# Mutating a minibinder against an alkaline-shock protein

The target was an alkaline-shock protein from Erysipelotrichaceae.

Target sequence: MAQEYIAMNTKEKGLVALSTEVFSSIAAVCVEEDQAVELADKKAFKNAIQSKVVNDRLHIIVNVKVKYNSNVPDVASNLQRKIYENIKHMCDIEPEEIDIRVIGFDFKE

Starting binder: MSLEVLRRIIELARRALEDPRALEELDALVAEVLAREGGRRYRRRRSGGAEITIYRLSNKLYIAVRRPDGKPPKIPPAEEEVEEEEEQ

The predicted pose of the binder on its target:
């Protein structure tokens, strides 16, 4: 069964629970702010970004198009690092996996 | 909504576990975001003797703050509508 929420603090201090949509939204903003990438499906970013919690571990898949003249490995690695750092810093959660999938290229300027 | 605003919302939620002033700041910030960008109202409720505050933002973000009592949280599914408690 997929978990709808993940907890930041599971010890005695109480609980802050975040929906899986929180992480998809963080990733979407990271992509939006990155000049070298765009989401693969601009109409429904739910199809481009998938966030799942499996065994209390966060997994994120991001499908993107990369600008034609970009260094693909560097763009993907940089985007992955941005998403990881934001989630770790904001939520105190270390994603188990952030999978940046380059499914195509954006040829405009 | 910018990543900076989302980061502050989550940071305030973490602080709200121990600091009632952070909870007040969170309430104000979420209300401001909803007023500016539109979206669904946030809600507050009690469940299983614990107080749970749930914030819903226009992009279906759910953030809940709950005091510890040793029980797993019972946070309602996103598709279930619960009227916001009337508080001015």
């Amino acid at each position: 069964m997929a978990q709808e929420y993940i907890a930041m603090n599971t010890k005695e201090k109480g609980l802050v629970a975040l929906s899986t949509e929180v992480f998809s939204s963080i990733a979407a903003v990271c992509v939006e702010e990155d000049q070298a990438v765009e989401l693969a499906d601009k109409k429904a970013f739910k199809n481009a970004i998938q966030s799942k919690v499996v065994n209390d571990r966060l997994h994120i898949i991001v499908n993107v198009k990369v600008k034609y003249n970009s260094n693909v490995p560097d763009v993907a690695s940089n985007l992955q690092r941005k998403i990881y750092e934001n989630i770790k810093h904001m939520c105190d959660i270390e994603p188990e996996e952030i999978d940046i999938r380059v499914i195509g290229f954006d040829f405009k300027e | 909504m910018s990543l900076e605003v989302l980061r502050r919302i989550i940071e305030l939620a973490r602080r709200a576990l121990e600091d009632p002033r952070a909870l007040e700041e969170l309430d104000a910030l979420v209300a401001e975001v909803l007023a500016r960008e539109g979206g669904r109202r946030y809600r507050r409720r009690r469940s299983g003797g614990a107080e749970i505050t749930i914030y819903r933002l226009s992009n279906k973000l759910y953030i809940a703050v709950r005091r510890p009592d040793g029980k797993p949280p019972k946070i309602p599914p996103a598709e279930e509508e619960v009227e916001e408690e009337e508080e001015q």

All structures and changes in binding described here were computed, not measured.

## The binder's third strand and nearby loops

The first candidate changed A to G at position 64, and the predicted interaction was preserved as in the starting design, which served as the template. This residue in the binder's third strand formed a backbone hydrogen bond with target A17, as glycine also did. Elsewhere, binder E18 gained a salt bridge to target K13.

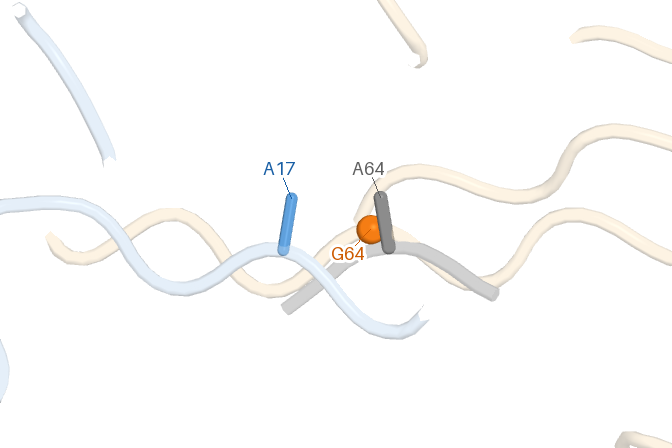
A to G at position 64 beside target A17, with the old side chain in gray, the new one in orange and target residues in blue. Dashes in these pictures mark polar contacts in a single prediction; the discussion ignores those that don't recur across predictions.

Given P to A at position 77, the binder was expected to bind no differently. Neither residue at this loop position made steady contact with the target, though binder A13 newly packed against target V16.

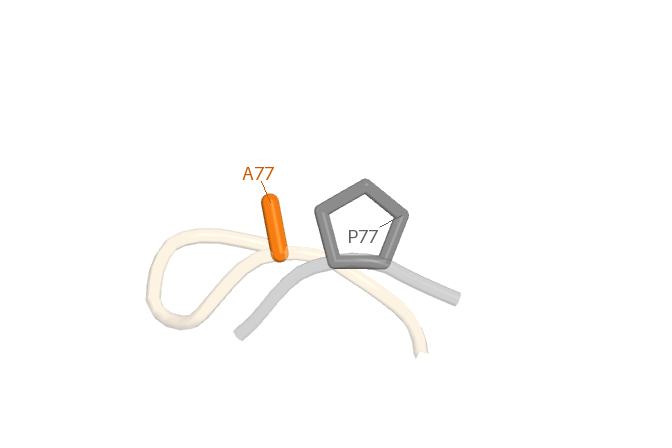
P to A at position 77, with the old binder overlaid on the new pose and no target residue near enough to draw.

For the candidate combining N to Y at position 59 with A to W at position 64, predicted affinity stayed level. Loop residue 59 only grazed target E21 in either form. Tryptophan kept the backbone bond and spread across target Y5, A17 and S19, while binder R7 reached target H89. More contact did not add up to a better design.

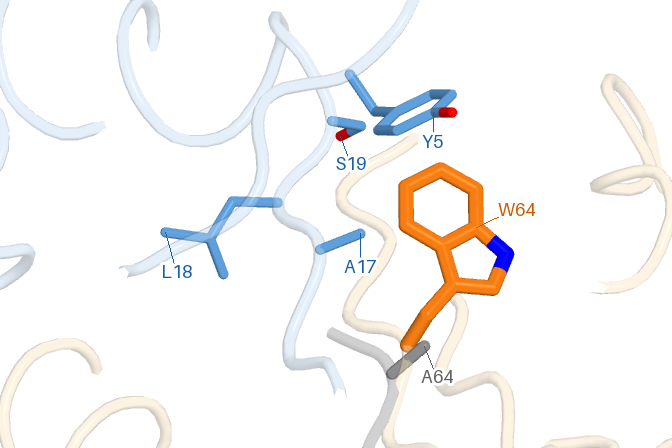
A to W at position 64, with target Y5, A17, L18 and S19.

Once A to L at position 64 was introduced, the modelled interaction remained comparable to the template's. Leucine retained the backbone bond and added packing against target A17. Strand pairing, which works through the main chain, appeared to matter more here than side-chain bulk.

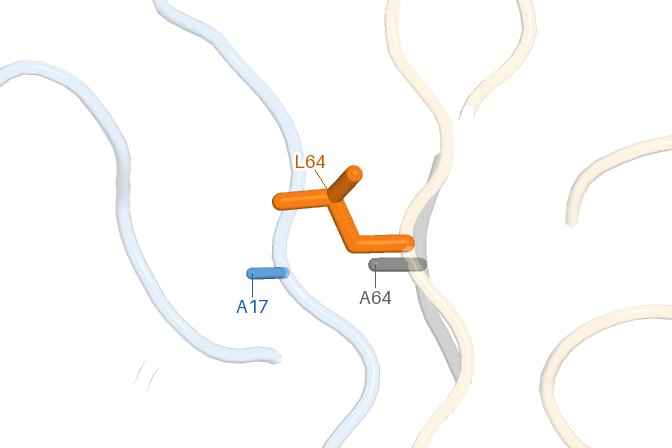
A to L at position 64, with target A17.

## The first helix and the strand edge

With R to Q at position 7, the binder was predicted to bind about as well as before. Like arginine, glutamine lay against target M90 from the binder's first helix, and it added a hydrogen bond to target H89. Binder I10 and A13 also picked up target L18 and V16, respectively. The positive charge seemed dispensable.

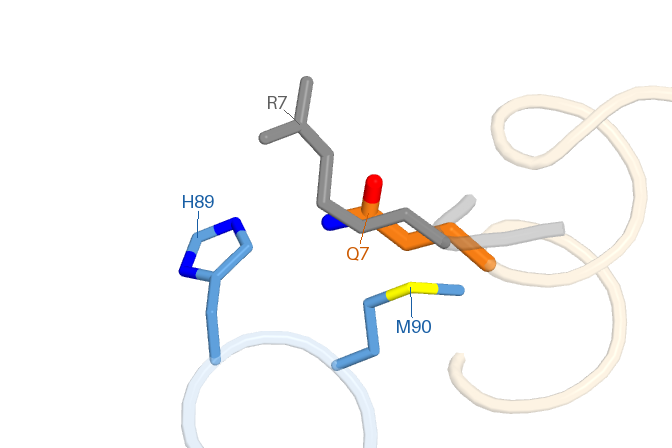
R to Q at position 7, with target H89 and M90.

For R to K at position 14, computed affinity held steady. Lysine kept this helix position's packing against target M8 and formed a salt bridge with target D92, while binder A13 met target V16. Exposed charge pairs compete with water, which may explain the lack of benefit.

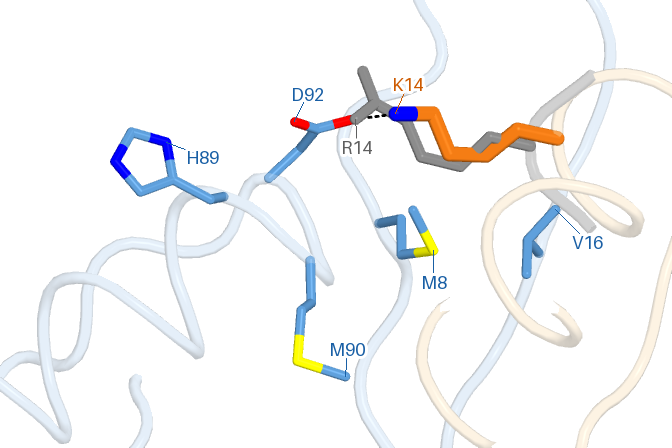
R to K at position 14, with target M8, V16, H89, M90 and D92.

After I to Y at position 75, the predicted interaction was essentially unchanged. The loop isoleucine had rested against target Y5, whereas tyrosine found no lasting contact, so that packing probably contributed little.

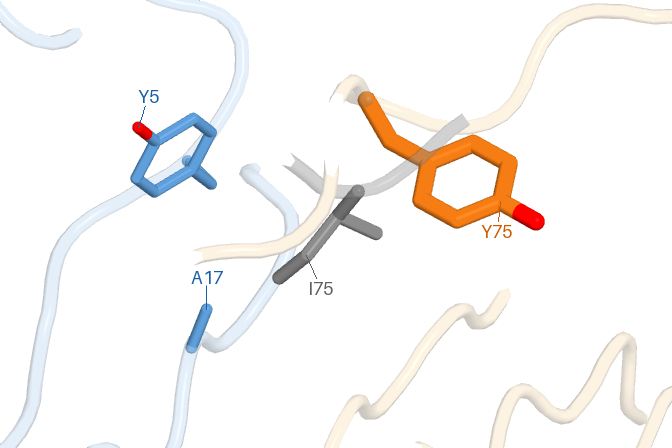
I to Y at position 75, with target Y5 and A17.

Given I to K at position 63, the binder was expected to bind worse. Isoleucine in the third strand had packed against target L18, and the lysine candidate could not be placed reliably on the target. A charged side chain likely suited this hydrophobic contact poorly.

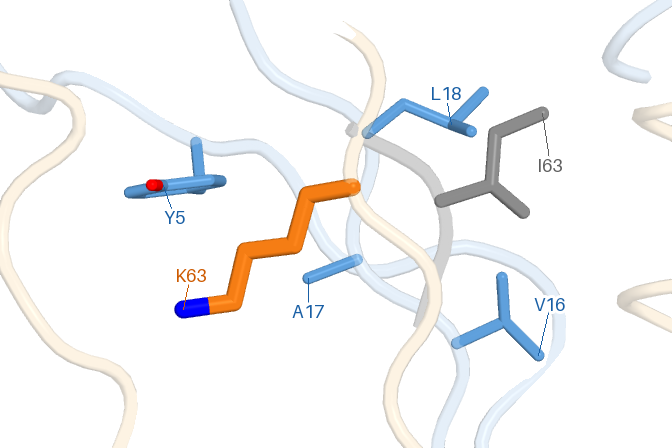
I to K at position 63, with target Y5, V16, A17 and L18.

For Y to P at position 62 together with A to G at position 64, predicted affinity fell. Y62 had packed against target Y5 and S19 and hydrogen-bonded to S19 through its backbone, but the candidate's binding mode was uncertain. Since glycine alone had been tolerated on this template, proline was the likelier cause: it lacks the amide hydrogen used in strand pairing.

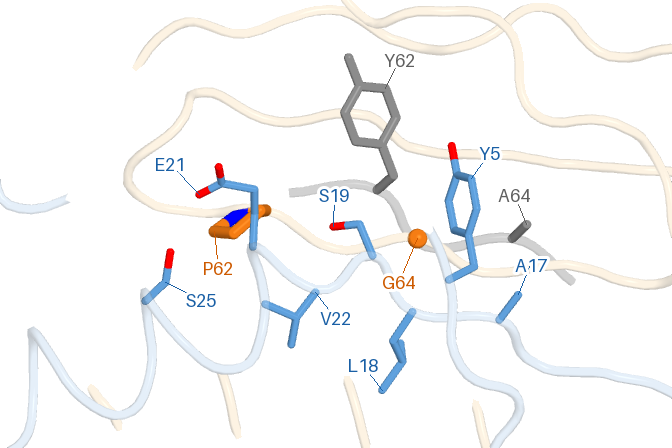
Y to P at position 62 and A to G at position 64, overlaid on the earlier design's pose, with target Y5, A17, L18 and S19 among the residues drawn.

Once I to M at position 10 was made, the predicted interaction was undermined. Isoleucine had projected from the first helix onto target M8 and M90, while methionine yielded no dependable model of the complex. Both are hydrophobic, so isoleucine's compact, branched shape may have mattered.

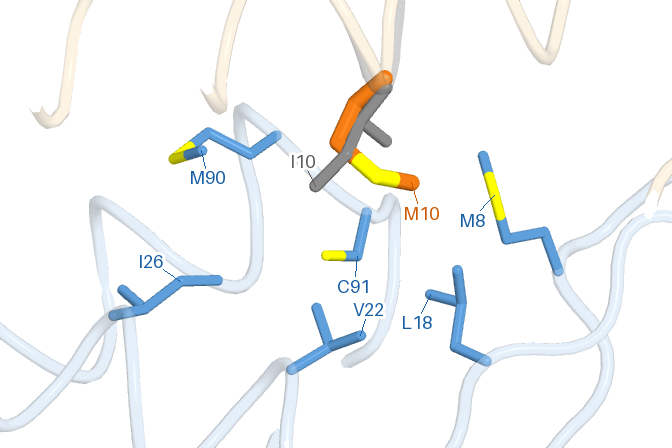
I to M at position 10, with target M8, L18, V22, I26, M90 and C91.

With P to Y at position 68, the binder was expected to bind better. Proline, in the third strand, had lain against target K13 and G14. Tyrosine packed against K13 and formed a backbone hydrogen bond with it, plausibly extending the pairing with an amide hydrogen that proline lacks. Binder A13 also gained contact with target V16, and binder R14 a salt bridge to target D92. This candidate became the template.

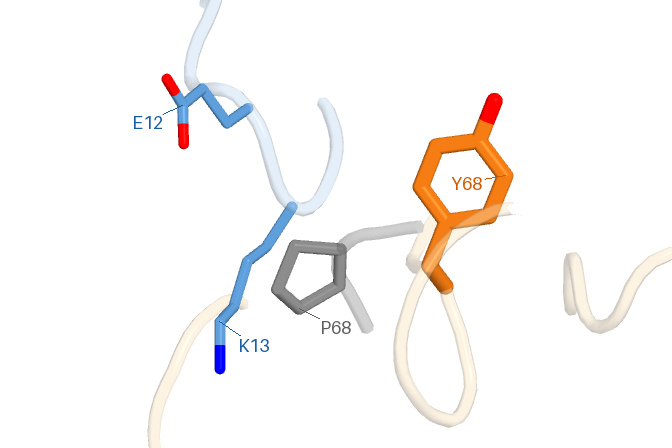
P to Y at position 68, with the old binder overlaid on the new pose, beside target E12 and K13.

For I to Q at position 10, computed affinity dropped sharply. In place of isoleucine's packing against target M8 and M90, there was no trustworthy binding mode. Glutamine is unbranched near the backbone, like methionine, and also polar, so it probably missed both the shape and the chemistry of this site.

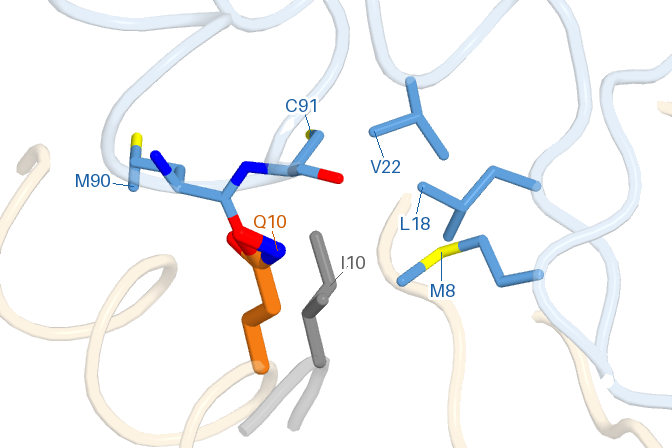
I to Q at position 10, with target M8, L18, V22, M90 and C91.

When A to G at position 64 was repeated on the new template, the predicted interaction weakened. The backbone bond to target A17 survived, so the contacts did not explain the loss. Glycine's flexibility may have carried a cost in this background that it had not carried before.

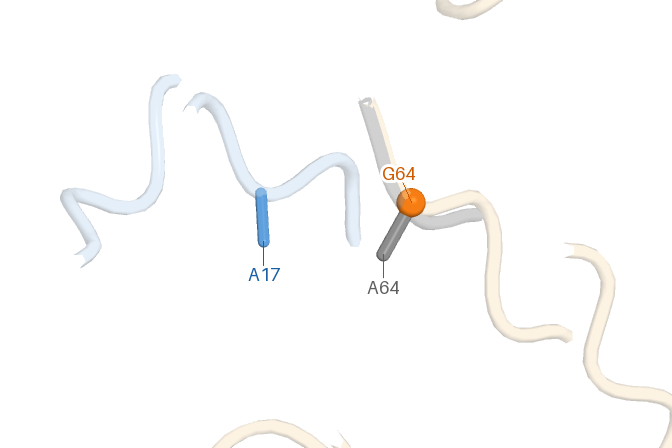
A to G at position 64, with target A17.

Given R to T at position 67 and Y to F at position 68, the binder was predicted to bind less well. Arginine had brushed target K13 and G14, and threonine brushed only K13. Phenylalanine kept the backbone bond to K13 but shifted its packing from that residue to G14. Neither mutation could be singled out.

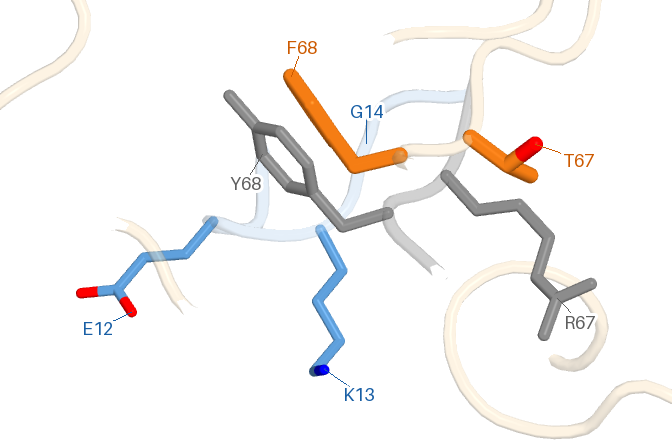
R to T at position 67 and Y to F at position 68, with target E12, K13 and G14.

## Around the rim of the interface

For Y to I at position 62, predicted affinity rose. Tyrosine had packed against and hydrogen-bonded to target S19, whereas isoleucine only skimmed target A17 and L18 in this model. The contacts did not account for the gain, although isoleucine's preference for strands might have helped. The mutation was carried into the template.

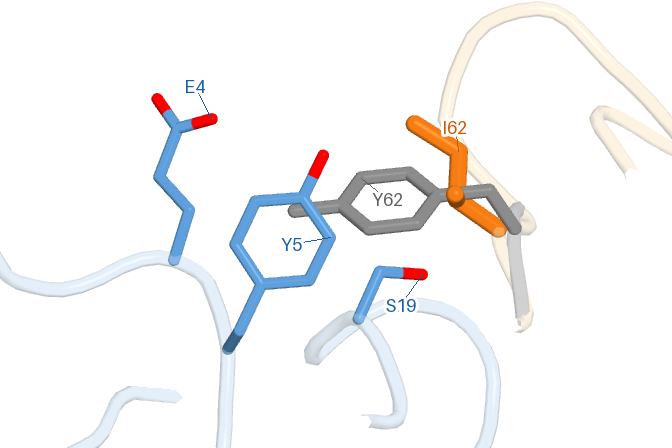
Y to I at position 62, with target E4, Y5 and S19.

Once E to L at position 51 was made, the modelled interaction was severely undermined. Neither residue, in the binder's second strand, touched the target consistently. Any cause was presumably indirect, perhaps an effect on the binder's own fold.

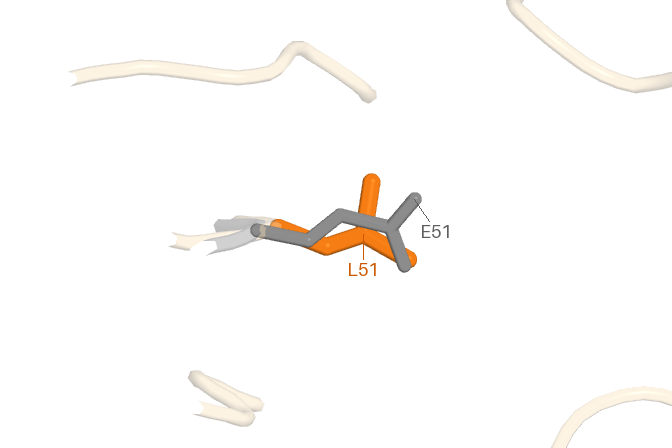
E to L at position 51, with no target residue near enough to draw.

With E to R at position 18, the binder was expected to bind more weakly. This first-helix glutamate had lain against target K13, while arginine packed against target E12 and formed a salt bridge with it. Binder L61 and A78 gained contacts with target Y5, but binder K60 lost target E21. Nearby target K11 and K13 may have made a positive charge unfavorable despite the new bridge.

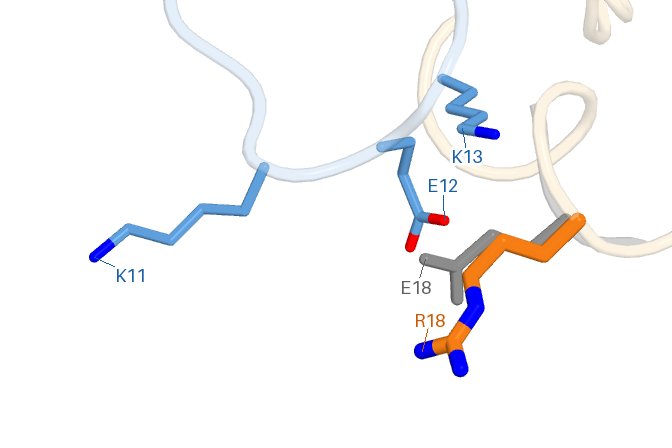
E to R at position 18, with target K11, E12 and K13.

For Y to F at position 68 alone, computed affinity stayed level. Neither ring held a steady target contact in this comparison, though binder L61 gained target Y5 and binder I75 gained target A17. The hydroxyl seemed unnecessary, which pointed to threonine 67 in the earlier paired loss, although the templates differed.

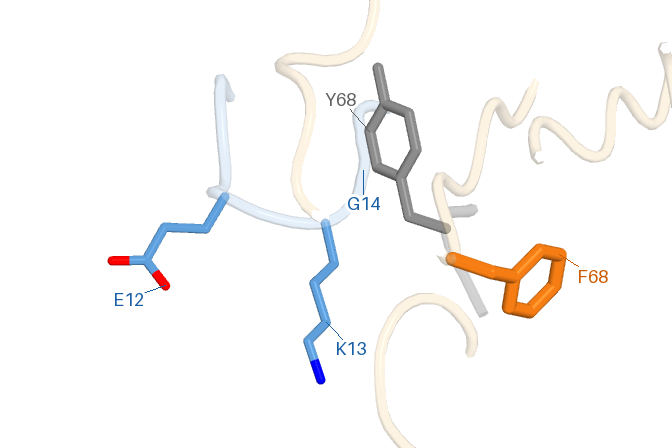
Y to F at position 68, with target E12, K13 and G14.

Once R to H at position 14 and L to M at position 61 were made, the predicted interaction was strengthened. Histidine gave up arginine's salt bridge to target D92, kept the packing against target M8 and added target K11. In the loop, leucine had only grazed target S19 and V22, while methionine settled against target E21 and V22. Binder I10 also reached target C91. Closer packing may have helped, but the credit could not be divided. Both mutations were kept.

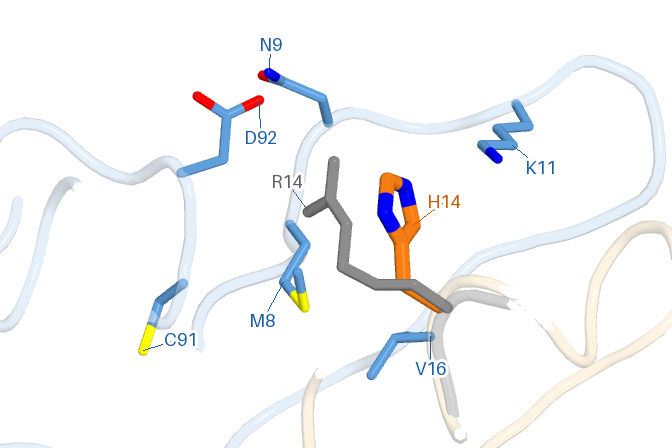
R to H at position 14, with target M8, N9, K11, V16, C91 and D92.

## The whole interface

The best design carried H14, M61, I62 and Y68 and was predicted to bind far better than the starting binder. Its interface was modelled with confidence, and here I62 made backbone hydrogen bonds to target S19 and Y68 made one to target K13.

Final binder: MSLEVLRRIIELAHRALEDPRALEELDALVAEVLAREGGRRYRRRRSGGAEITIYRLSNKMIIAVRRYDGKPPKIPPAEEEVEEEEEQ

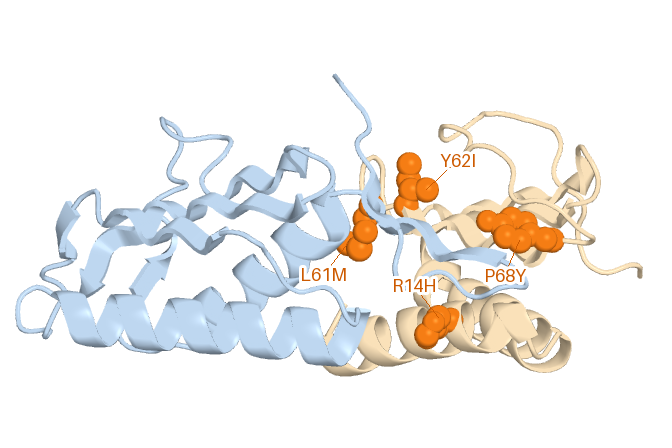
The final complex, with the target in pale blue, the binder in pale orange and side chains that differ from the start as orange spheres.

The predictions favored a binder strand paired along the target's edge, with binder positions 62, 64, 66 and 68 bonding through their backbones to target S19, A17, L15 and K13. Isoleucine suited position 62, alanine sufficed at 64, and either tyrosine or phenylalanine served at 68. Proline at 62 or 68 was best avoided, and glycine at 64 was a risk.

They also favored hydrophobic packing beside that strand, above all binder I10 against target M8, M90 and C91, and binder I63 against target L18. Binder L3, L6 and L17 extended this surface, though they were never varied, and H14 with M61 was favored as a pair. Methionine or glutamine at 10, lysine at 63, arginine at 18 and leucine at 51 all lowered predicted binding, and an added salt bridge at the rim was no guarantee of improvement.